# Residue replacements in a minibinder against a DUF3127 domain-containing protein

The target is a DUF3127 domain-containing protein from the Bacteroidota/Chlorobiota group.

Target sequence: MANAFDITGTIQAIMDTTQVTDTFKKREFVLEIADGNYPQSIKFQVTQDRTALLDNYKLGNQVKVTFNLKGRQFQRKDGTVDYWLNLECWRIESVQAGGPDTGTTDYSQIQPAVAGNISDDLEDLPF

Starting minibinder: SRRAREYRGRVAYALYETGDPAILRRAMRVMSPVEVFLALLDYIEIVVEMGPEEFRREARRMLRRFMRENRGNREVRRAYRRVFLGQ

Predicted complex (target, then binder):
Amino acid sequence: MANAFDITGTIQAIMDTTQVTDTFKKREFVLEIADGNYPQSIKFQVTQDRTALLDNYKLGNQVKVTFNLKGRQFQRKDGTVDYWLNLECWRIESVQAGGPDTGTTDYSQIQPAVAGNISDDLEDLPF
Amino acid sequence: SRRAREYRGRVAYALYETGDPAILRRAMRVMSPVEVFLALLDYIEIVVEMGPEEFRREARRMLRRFMRENRGNREVRRAYRRVFLGQ
Repeated sequence: MANAFDITGTIQAIMDTTQVTDTFKKREFVLEIADGNYPQSIKFQVTQDRTALLDNYKLGNQVKVTFNLKGRQFQRKDGTVDYWLNLECWRIESVQAGGPDTGTTDYSQIQPAVAGNISDDLEDLPF
Repeated sequence: SRRAREYRGRVAYALYETGDPAILRRAMRVMSPVEVFLALLDYIEIVVEMGPEEFRREARRMLRRFMRENRGNREVRRAYRRVFLGQ
């Protein structure tokens, strides 16, 4: 089963790209997401060339993000086990505002998500 | 080279995401031991810059393990001394 999920939300924050090492950069952004009766502010990460995906969006845009759940176990100082979570986004798409009947949909304003996932799926290291 | 840097970056990030020393064994199939050492340094830098504090202990353990398993490799020892001992 693929470890890919999506969710729709409103962009609440877009952080600057950080060049963490010579070979790795990341960028974070936050979606406000409805979760039952209470909105949630959920932080996502994009890495490498995907940091440019956010260049096409601004605060207040409604988007569907596609992401992997990344996580792992680690041991704390006191010997107890803890878990780390990262939401790794690799696709962002605009969502049409189909709510109140006060606007005109302009398909020329829809920005395509930066595509690149197909080459990532076809080529990988031996691990 | 560009391919070597790309493998290095992917290995470093995979180590950060998993904490799994098996990544090192897999990397050794396509990279020299010195190149894998450099990927470990990149991994440590990622941990320091953006990881939970607990990842630092894990990264130190992984570096110690790697150095132990490669202590017969003169180029790896020289690279270690250059980076950590200023030689």

Every structure here is a computed model of binder and target, and every binding outcome is a prediction, not a measurement.

## Round 1: p.Glu6Phe and p.Val48Ala

The binder's Glu6 (helix 1) becomes aromatic and its Val48 (helix 3) shrinks. Neither original residue touches the target consistently.

Predicted binding is improved, and this becomes the baseline. Phe6 grazes target Leu125, while Ala48 makes no lasting contact. Elsewhere, binder Tyr16 and Tyr43 gain hydrogen bonds to target Asn86 and Arg72, and binder Tyr13 loses one to target Gln45. A ring plausibly suits a nearby leucine better than a carboxylate does, but either replacement could be responsible.

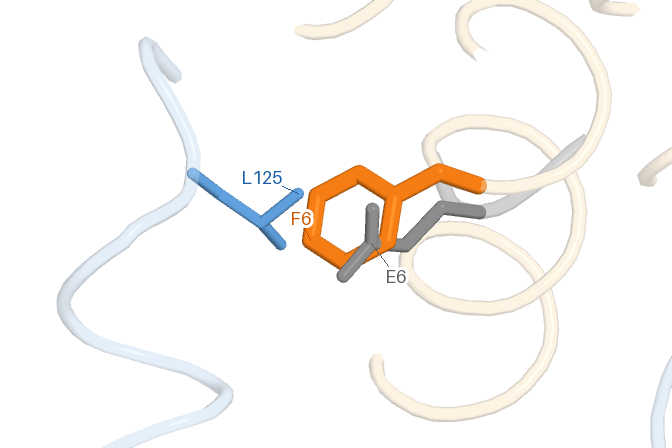
p.Glu6Phe beside target Leu125, with the old side chain gray, the new one orange and target residues blue. In every panel, a dashed line is a polar contact in that particular model; some don't hold up in repeat predictions, and the text doesn't count them.

## Round 2: p.Val11Thr, p.Leu15Phe, p.Phe55Ile and p.Arg57Val

In helix 1, Val11 rests against target Phe127 and Leu15 brushes target Arg72. In helix 4, Phe55 nestles against the target's Arg72, Phe74 and Trp84, while Arg57 sits near the similarly charged target Lys77.

The combination reduces predicted binding and is dropped. No reliable bound arrangement emerges. Losing the Phe55 ring may hurt, as may putting a hydroxyl beside target Phe127.

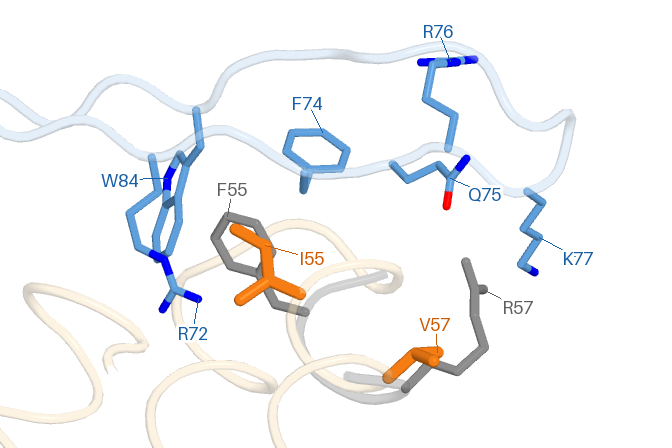
p.Phe55Ile and p.Arg57Val near target Arg72, Phe74, Lys77 and Trp84.

## Round 3: p.Tyr7Met, p.Ala14Val, p.Pro52Leu and p.Phe55Asp

Helix 1 residues Tyr7 and Ala14 meet target Leu125 and Phe127, respectively. The binder's loop residue Pro52 joins Phe55 against target Phe74 and Trp84.

Predicted binding is reduced, so the baseline stays. The binder's placement is uncertain. Aspartate seems a poor partner for those aromatic rings, and losing proline could loosen the loop, though neither change is tested alone.

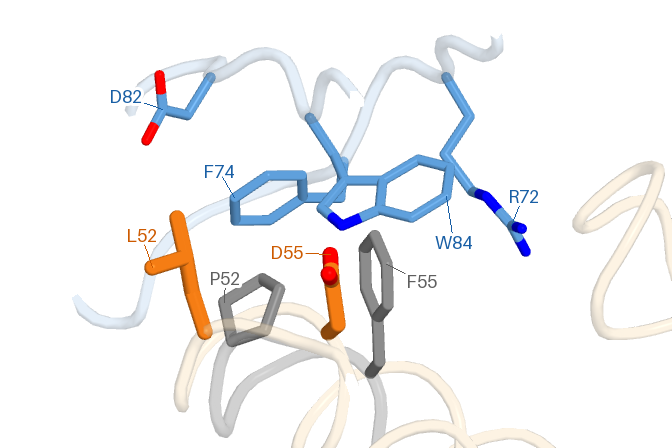
p.Phe55Asp and p.Pro52Leu near target Arg72, Phe74 and Trp84.

## Round 4: p.Arg26Asn, p.Val30Met, p.Ile46Ser and p.Glu49Arg

On helix 2, Arg26 and Val30 lie against target Phe127 and Pro126, respectively. On helix 3, Ile46 contacts target Thr21 and Phe24, and Glu49 contacts target Val20 and Lys26.

Predicted binding is sharply reduced, and nothing is kept. With no dependable model of the complex, the reasons are guesses: serine gives up Ile46's nonpolar bulk, and Arg49 may repel target Lys26.

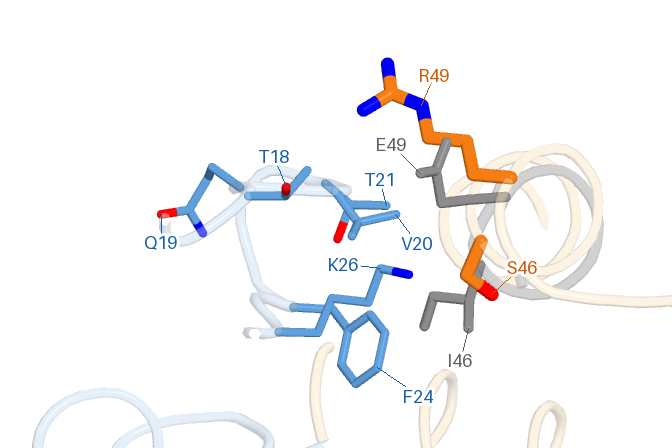
p.Ile46Ser and p.Glu49Arg near target Val20, Thr21, Phe24 and Lys26.

## Round 5: p.Arg5Leu, p.Tyr13Phe, p.Arg26Lys and p.Gly51Thr

The binder's Arg5 hydrogen-bonds to the backbone of target Asp22 and touches target Thr23. Binder Tyr13 and Arg26 lean on target Phe24 and Phe127, respectively, and loop residue Gly51 skims target Trp84.

This set is discarded because predicted binding is reduced. The contacts cannot be read with confidence. Leucine cannot supply Arg5's side-chain hydrogen bond, and threonine may strain a turn suited to glycine.

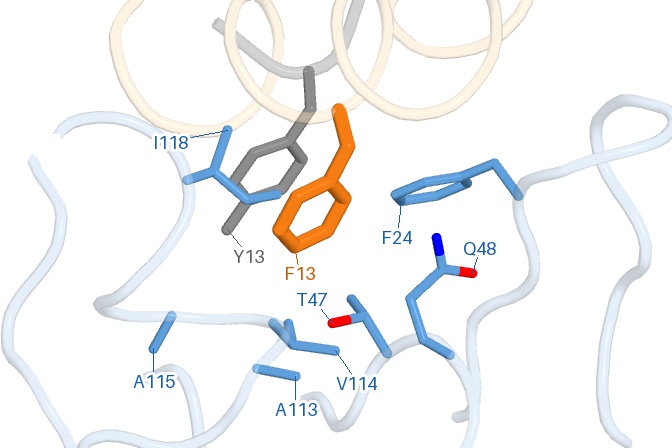
p.Tyr13Phe near target Phe24, Thr47 and Gln48.

## Round 6: p.Phe55Tyr

This replacement adds a hydroxyl to the binder ring that sits against the target's Arg72, Phe74 and Trp84.

That alone reduces predicted binding, and Phe55 is retained. The variant has no convincing docked position. Since the isoleucine and aspartate variants also fared worse, albeit alongside other changes, the site probably favors the shape and nonpolar tip of phenylalanine.

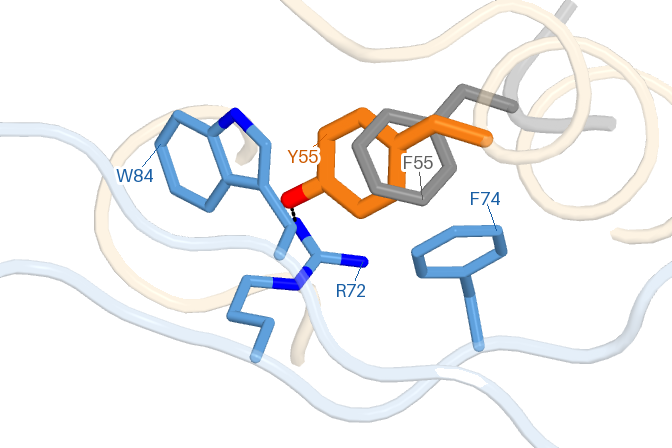
p.Phe55Tyr among target Arg72, Phe74 and Trp84.

## Round 7: p.Glu45Asn and p.Glu54Tyr

Glu45 in helix 3 touches target Thr21, and Glu54 in helix 4 lies along target Phe74 and Arg76.

The pair leaves predicted binding reduced and is not adopted. How it would dock is unclear. Asparagine is a weak helix former, and tyrosine removes a negative charge near target Arg76, so either could contribute.

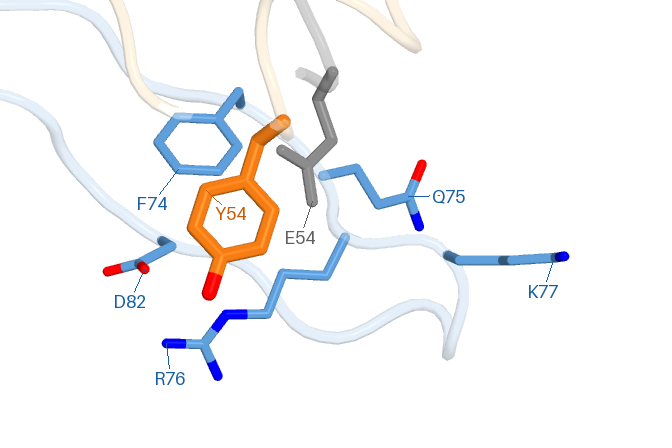
p.Glu54Tyr near target Phe74, Arg76 and Lys77.

## Round 8: p.Asp42Phe and p.Tyr43Met

These are neighbors in helix 3. Asp42 contacts target Thr21, and Tyr43 hydrogen-bonds to target Arg72.

Predicted binding is greatly reduced, and the baseline holds. No trustworthy complex is modeled. Phenylalanine may crowd target Thr21, and methionine lacks the tyrosine hydroxyl, but their effects cannot be separated.

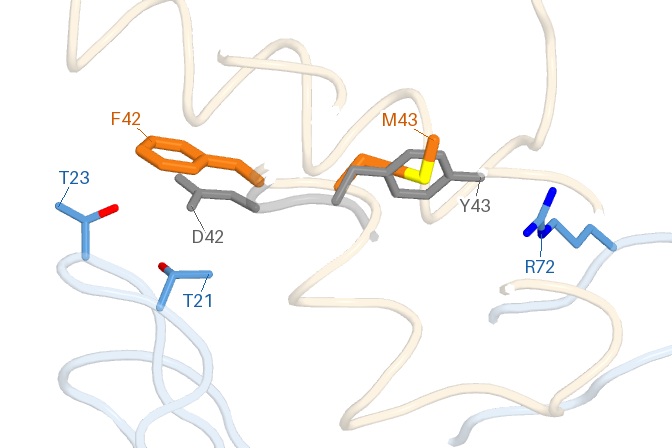
p.Asp42Phe and p.Tyr43Met near target Thr21, Thr23 and Arg72.

## Round 9: p.Arg10Ser, p.Tyr16His, p.Ile23Val and p.Arg26Ile

The binder's Arg10 touches target Leu125, and its Ile23 and Arg26 meet target Phe127. Binder Tyr16 rests on target Trp84 and hydrogen-bonds to target Asn86 and, through its backbone, Arg72.

With predicted binding reduced, all four are rejected. The binding geometry is unresolved. Every new side chain is smaller, so thinner packing is a reasonable suspicion, particularly along the target's C-terminal tail.

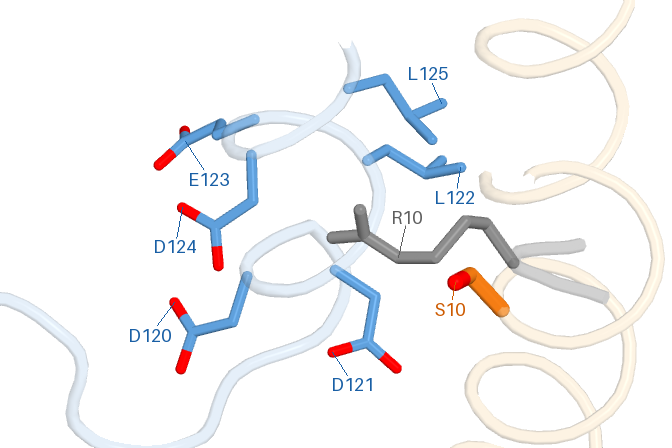
p.Arg10Ser near target Asp121, Asp124 and Leu125.

## Round 10: p.Gly9Ala

Gly9 in helix 1, which only just reaches target Thr23, gains a methyl group.

Predicted binding is essentially unchanged, so the baseline keeps glycine. Ala9 lightly touches target Thr23 and Gln48. Binder Tyr13 recovers its hydrogen bond to target Gln45, while binder Tyr16 and Tyr43 lose theirs to target Asn86 and Arg72. The methyl seems to fit without adding much.

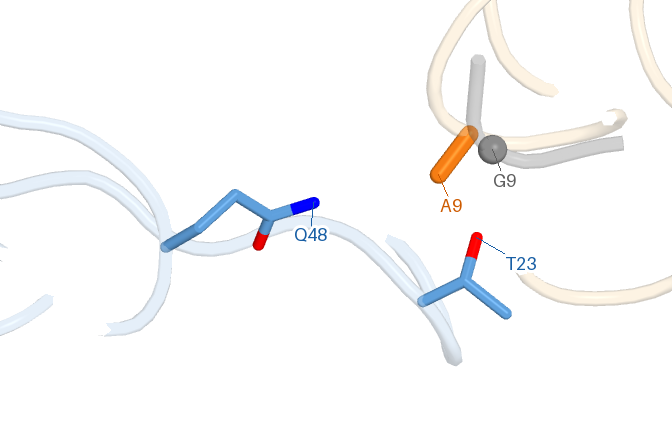
p.Gly9Ala beside target Thr23 and Gln48.

## Round 11: p.Met50Gln and p.Glu54Asp

Met50 in helix 3 lies against target Phe24 and Lys26, and binder Glu54 against target Phe74 and Arg76.

Together they leave predicted binding about the same, and neither is carried forward. Gln50 gives up target Phe24 but hydrogen-bonds to Lys26. The shorter Asp54 keeps its charge and its contact with target Phe74, but loses Arg76. The new bond may offset the lost packing.

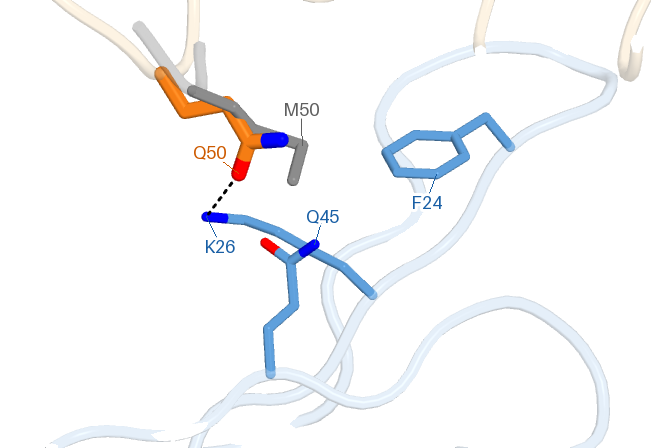
p.Met50Gln near target Phe24, Lys26 and Gln45.

## Round 12: p.Gly9Ala, p.Ile44Arg, p.Glu45Leu and p.Arg57Gln

The binder's Gly9 brushes target Thr23, and its Ile44 (helix 3) has no regular target partner. Binder Glu45 touches target Thr21, and binder Arg57 sits near target Lys77.

Predicted binding is improved, and all four enter the baseline. Ala9 now settles against target Thr23, Leu45 keeps the Thr21 contact, and Arg44 and Gln57 make no steady contacts. Binder Tyr13 gains hydrogen bonds to target Gln45 and Asn86, while binder Tyr16 and Tyr43 lose theirs to target Asn86 and Arg72.

Relief of repulsion at target Lys77 and a helix-friendly leucine beside the Thr21 methyl are both plausible causes. Ala9 made no difference by itself, so it is unlikely to be the whole explanation.

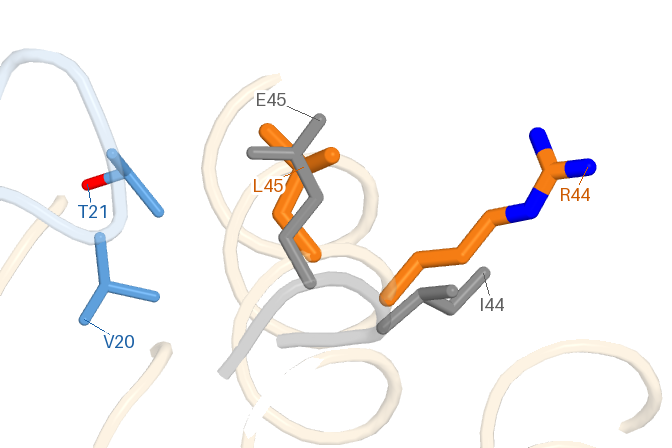
p.Glu45Leu and p.Ile44Arg, with target Val20 and Thr21.

## Round 13: p.Ala22Glu

Ala22 in helix 2 has no persistent target contact, and here becomes acidic.

There is no real change in predicted binding, and the baseline keeps alanine. Glu22 also stays clear of the target, which probably explains the tolerance, although binder Tyr13 picks up a hydrogen bond to target Glu88.

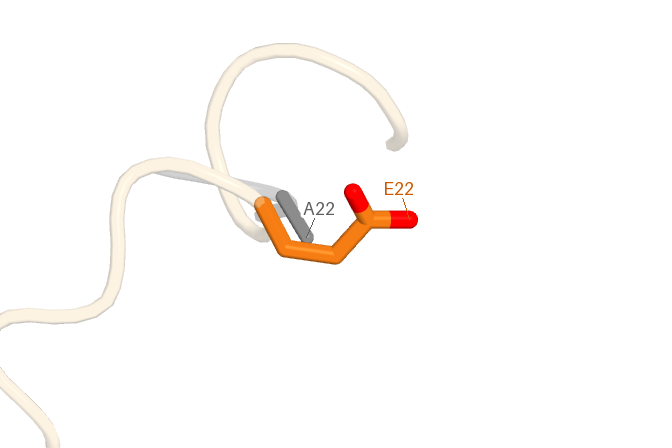
p.Ala22Glu, with no target residue close enough to be drawn.

## Round 14: p.Phe6Glu, p.Ala9Gly, p.Ile23Val and p.Glu49Asp

Two replacements restore starting residues and two shorten side chains. Binder Phe6 and Ile23 graze target Leu122 and Phe127, respectively, while binder Ala9 and Glu49 sit against target Thr23 and Val20.

Predicted binding is reduced, so the baseline stands. Glu6 and Val23 lose touch with the target, Gly9 only skims Thr23, and binder Tyr13 exchanges its hydrogen bonds to target Gln45 and Asn86 for one to Glu88. Salt bridges form from binder Asp49 and Arg8 to target Lys26 and Asp22, but apparently do not make up for the losses.

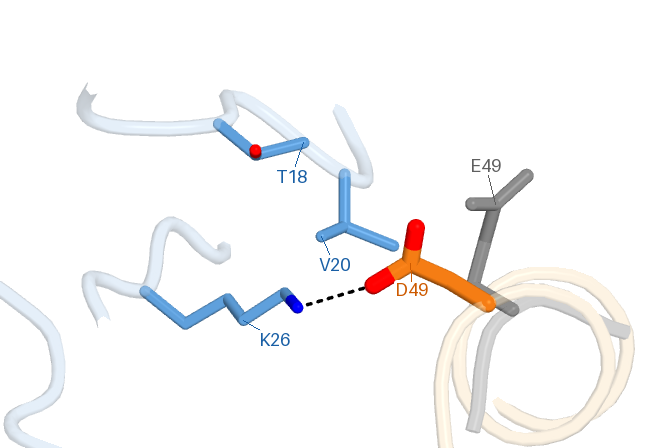
p.Glu49Asp near target Thr18, Val20 and Lys26.

## Round 15: p.Arg26Ser, p.Arg29Gln, p.Ile46Ser and p.Glu54Arg

Binder Arg26 covers target Pro126 and Phe127, with Arg29 at the edge of Pro126. Binder Ile46 meets target Val20 and Phe24. Binder Glu54 contacts target Phe74 and Arg76 and hydrogen-bonds to the Lys77 backbone.

The result is a large reduction in predicted binding, and the set is dropped. No credible placement is found. Arg54 would bring positive charge to a basic patch. The steep fall in round 4 also involved p.Ile46Ser and a shortened Arg26, casting suspicion on both.

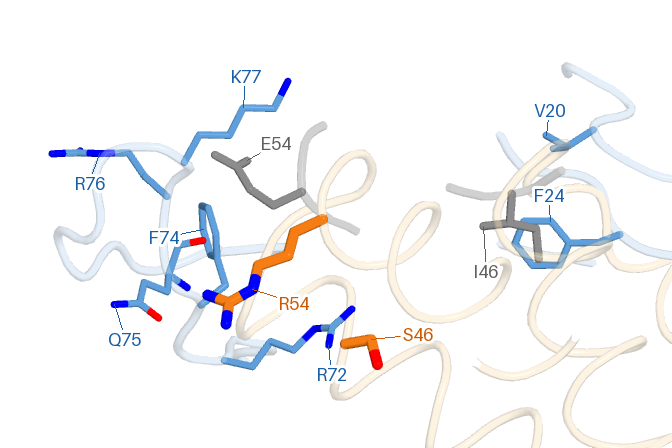
p.Glu54Arg and p.Ile46Ser laid onto the earlier design's pose, near target Val20, Phe24, Phe74, Arg76 and Lys77.

## Round 16: p.Glu17Lys

This reverses the charge of Glu17 in helix 1, which forms a salt bridge with target Lys70 but also lies near target Glu88.

The reversal reduces predicted binding, and Glu17 stays. The binder shifts, Lys17 pairs with target Glu123, and binder Arg5 loses target Asp22 and Thr23. The Lys70 bridge probably helps position the binder, outweighing any repulsion from Glu88.

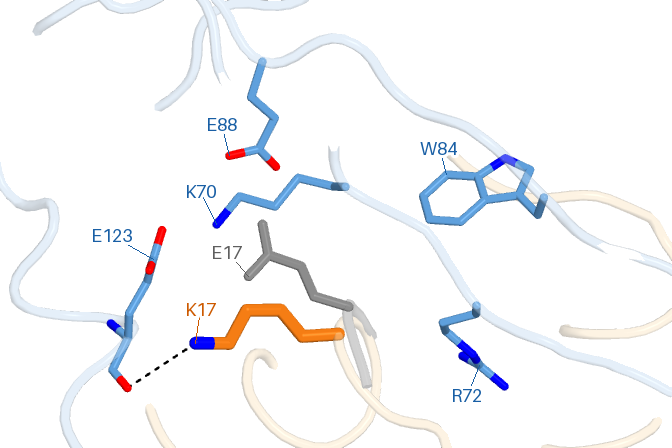
p.Glu17Lys with target Lys70, Glu88 and Glu123.

## Round 17: p.Val47Ala

Val47 in helix 3, which makes no consistent target contact, is trimmed to alanine.

Predicted binding is greatly improved, making this the baseline. Ala47 has no steady target contact either. Elsewhere, binder Phe6 reaches target Ile118, binder Tyr13 and Tyr16 gain hydrogen bonds to target Glu88 and Trp84, and binder Pro52 loses Trp84. The effect appears indirect: alanine favors helices more than valine does and may let the bundle settle differently.

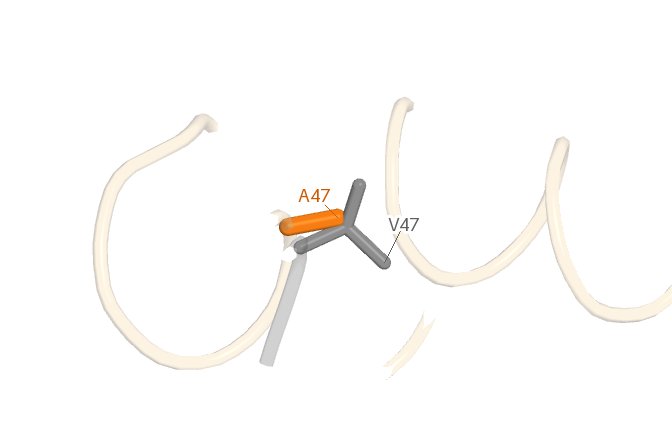
p.Val47Ala, with no target residue near enough to be shown.

## Round 18: p.Leu45Phe, p.Ile46Leu, p.Met50Phe and p.Glu54Gln

Binder Leu45 touches target Thr21, Ile46 spans target Val20, Thr21 and Phe24, and Met50 meets target Phe24 and Lys26. Binder Glu54 engages target Phe74, Arg76 and the Lys77 backbone.

Predicted binding is strongly reduced, and none is kept. Phe45 retains target Thr21, but Leu46 loses it. Phe50 leaves target Phe24 and contacts Thr18, Val20, Lys26 and Glu28, while Gln54 holds only target Phe74. Binder Arg5, Ala9 and Tyr13 also lose interactions. The bulkier rings may disturb the fit, and neutralizing Glu54 may add to the cost.

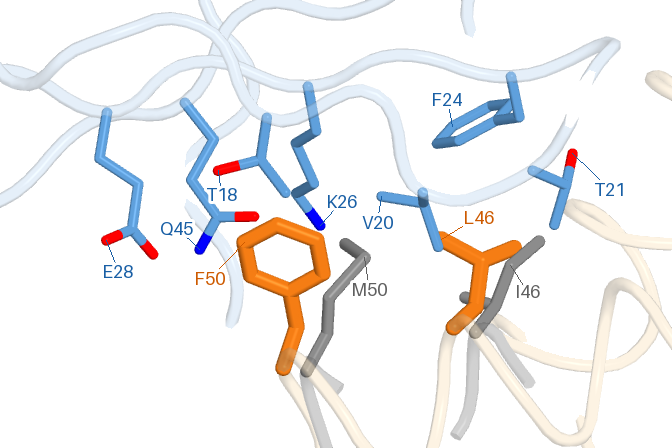
p.Met50Phe and p.Ile46Leu near target Val20, Thr21, Phe24 and Lys26.

## The final design

The best design comes from round 17 and carries p.Glu6Phe, p.Gly9Ala, p.Ile44Arg, p.Glu45Leu, p.Val47Ala, p.Val48Ala and p.Arg57Gln. Its predicted binding is greatly improved over the start, and its interface is modeled with confidence.

Final sequence: SRRARFYRARVAYALYETGDPAILRRAMRVMSPVEVFLALLDYRLIAAEMGPEEFRQEARRMLRRFMRENRGNREVRRAYRRVFLGQ

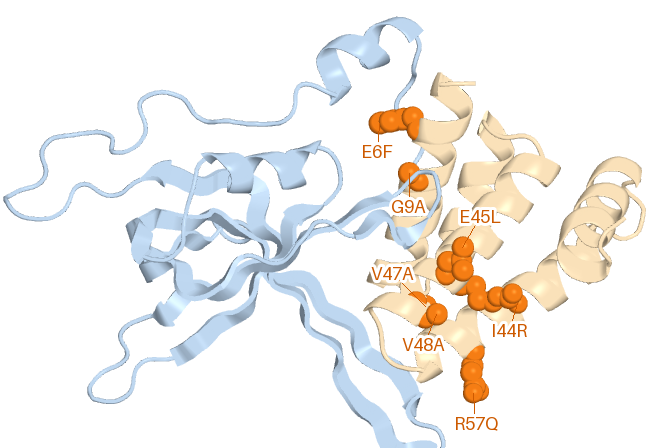
The final complex, with the target pale blue, the binder pale orange and side chains that differ from the start as orange spheres.

## What this target wants from a binder

The predictions favor closely fitting, largely nonpolar contacts in three places. Binder Phe55 sits against target Arg72, Phe74 and Trp84. Binder Leu45, Ile46 and Met50 cover the target's Val20, Thr21 and Phe24. Binder Phe6, Tyr7, Val11, Ala14, Ile23, Arg26 and Val30 receive the target's tail, from Ile118 to Phe127.

Around these, the models favor acids facing basic target residues: Glu17 at Lys70, Glu54 near Arg76 and Glu58 at Arg72. Binder Tyr13 hydrogen-bonds to target Gln45, Asn86 and Glu88, binder Tyr16 and Tyr43 to target Trp84 and Arg72, and binder Arg5 to the target's Asp22 backbone. Behind the interface, alanine is preferred to valine at binder position 47.

The clearest things to avoid in the binder are tyrosine at 55 and lysine at 17, each of which reduces predicted binding alone. Combined replacements also argue, less certainly, against serine at 46, a shorter residue at 26, loss of the acid at 54 and added aromatic bulk along helix 3.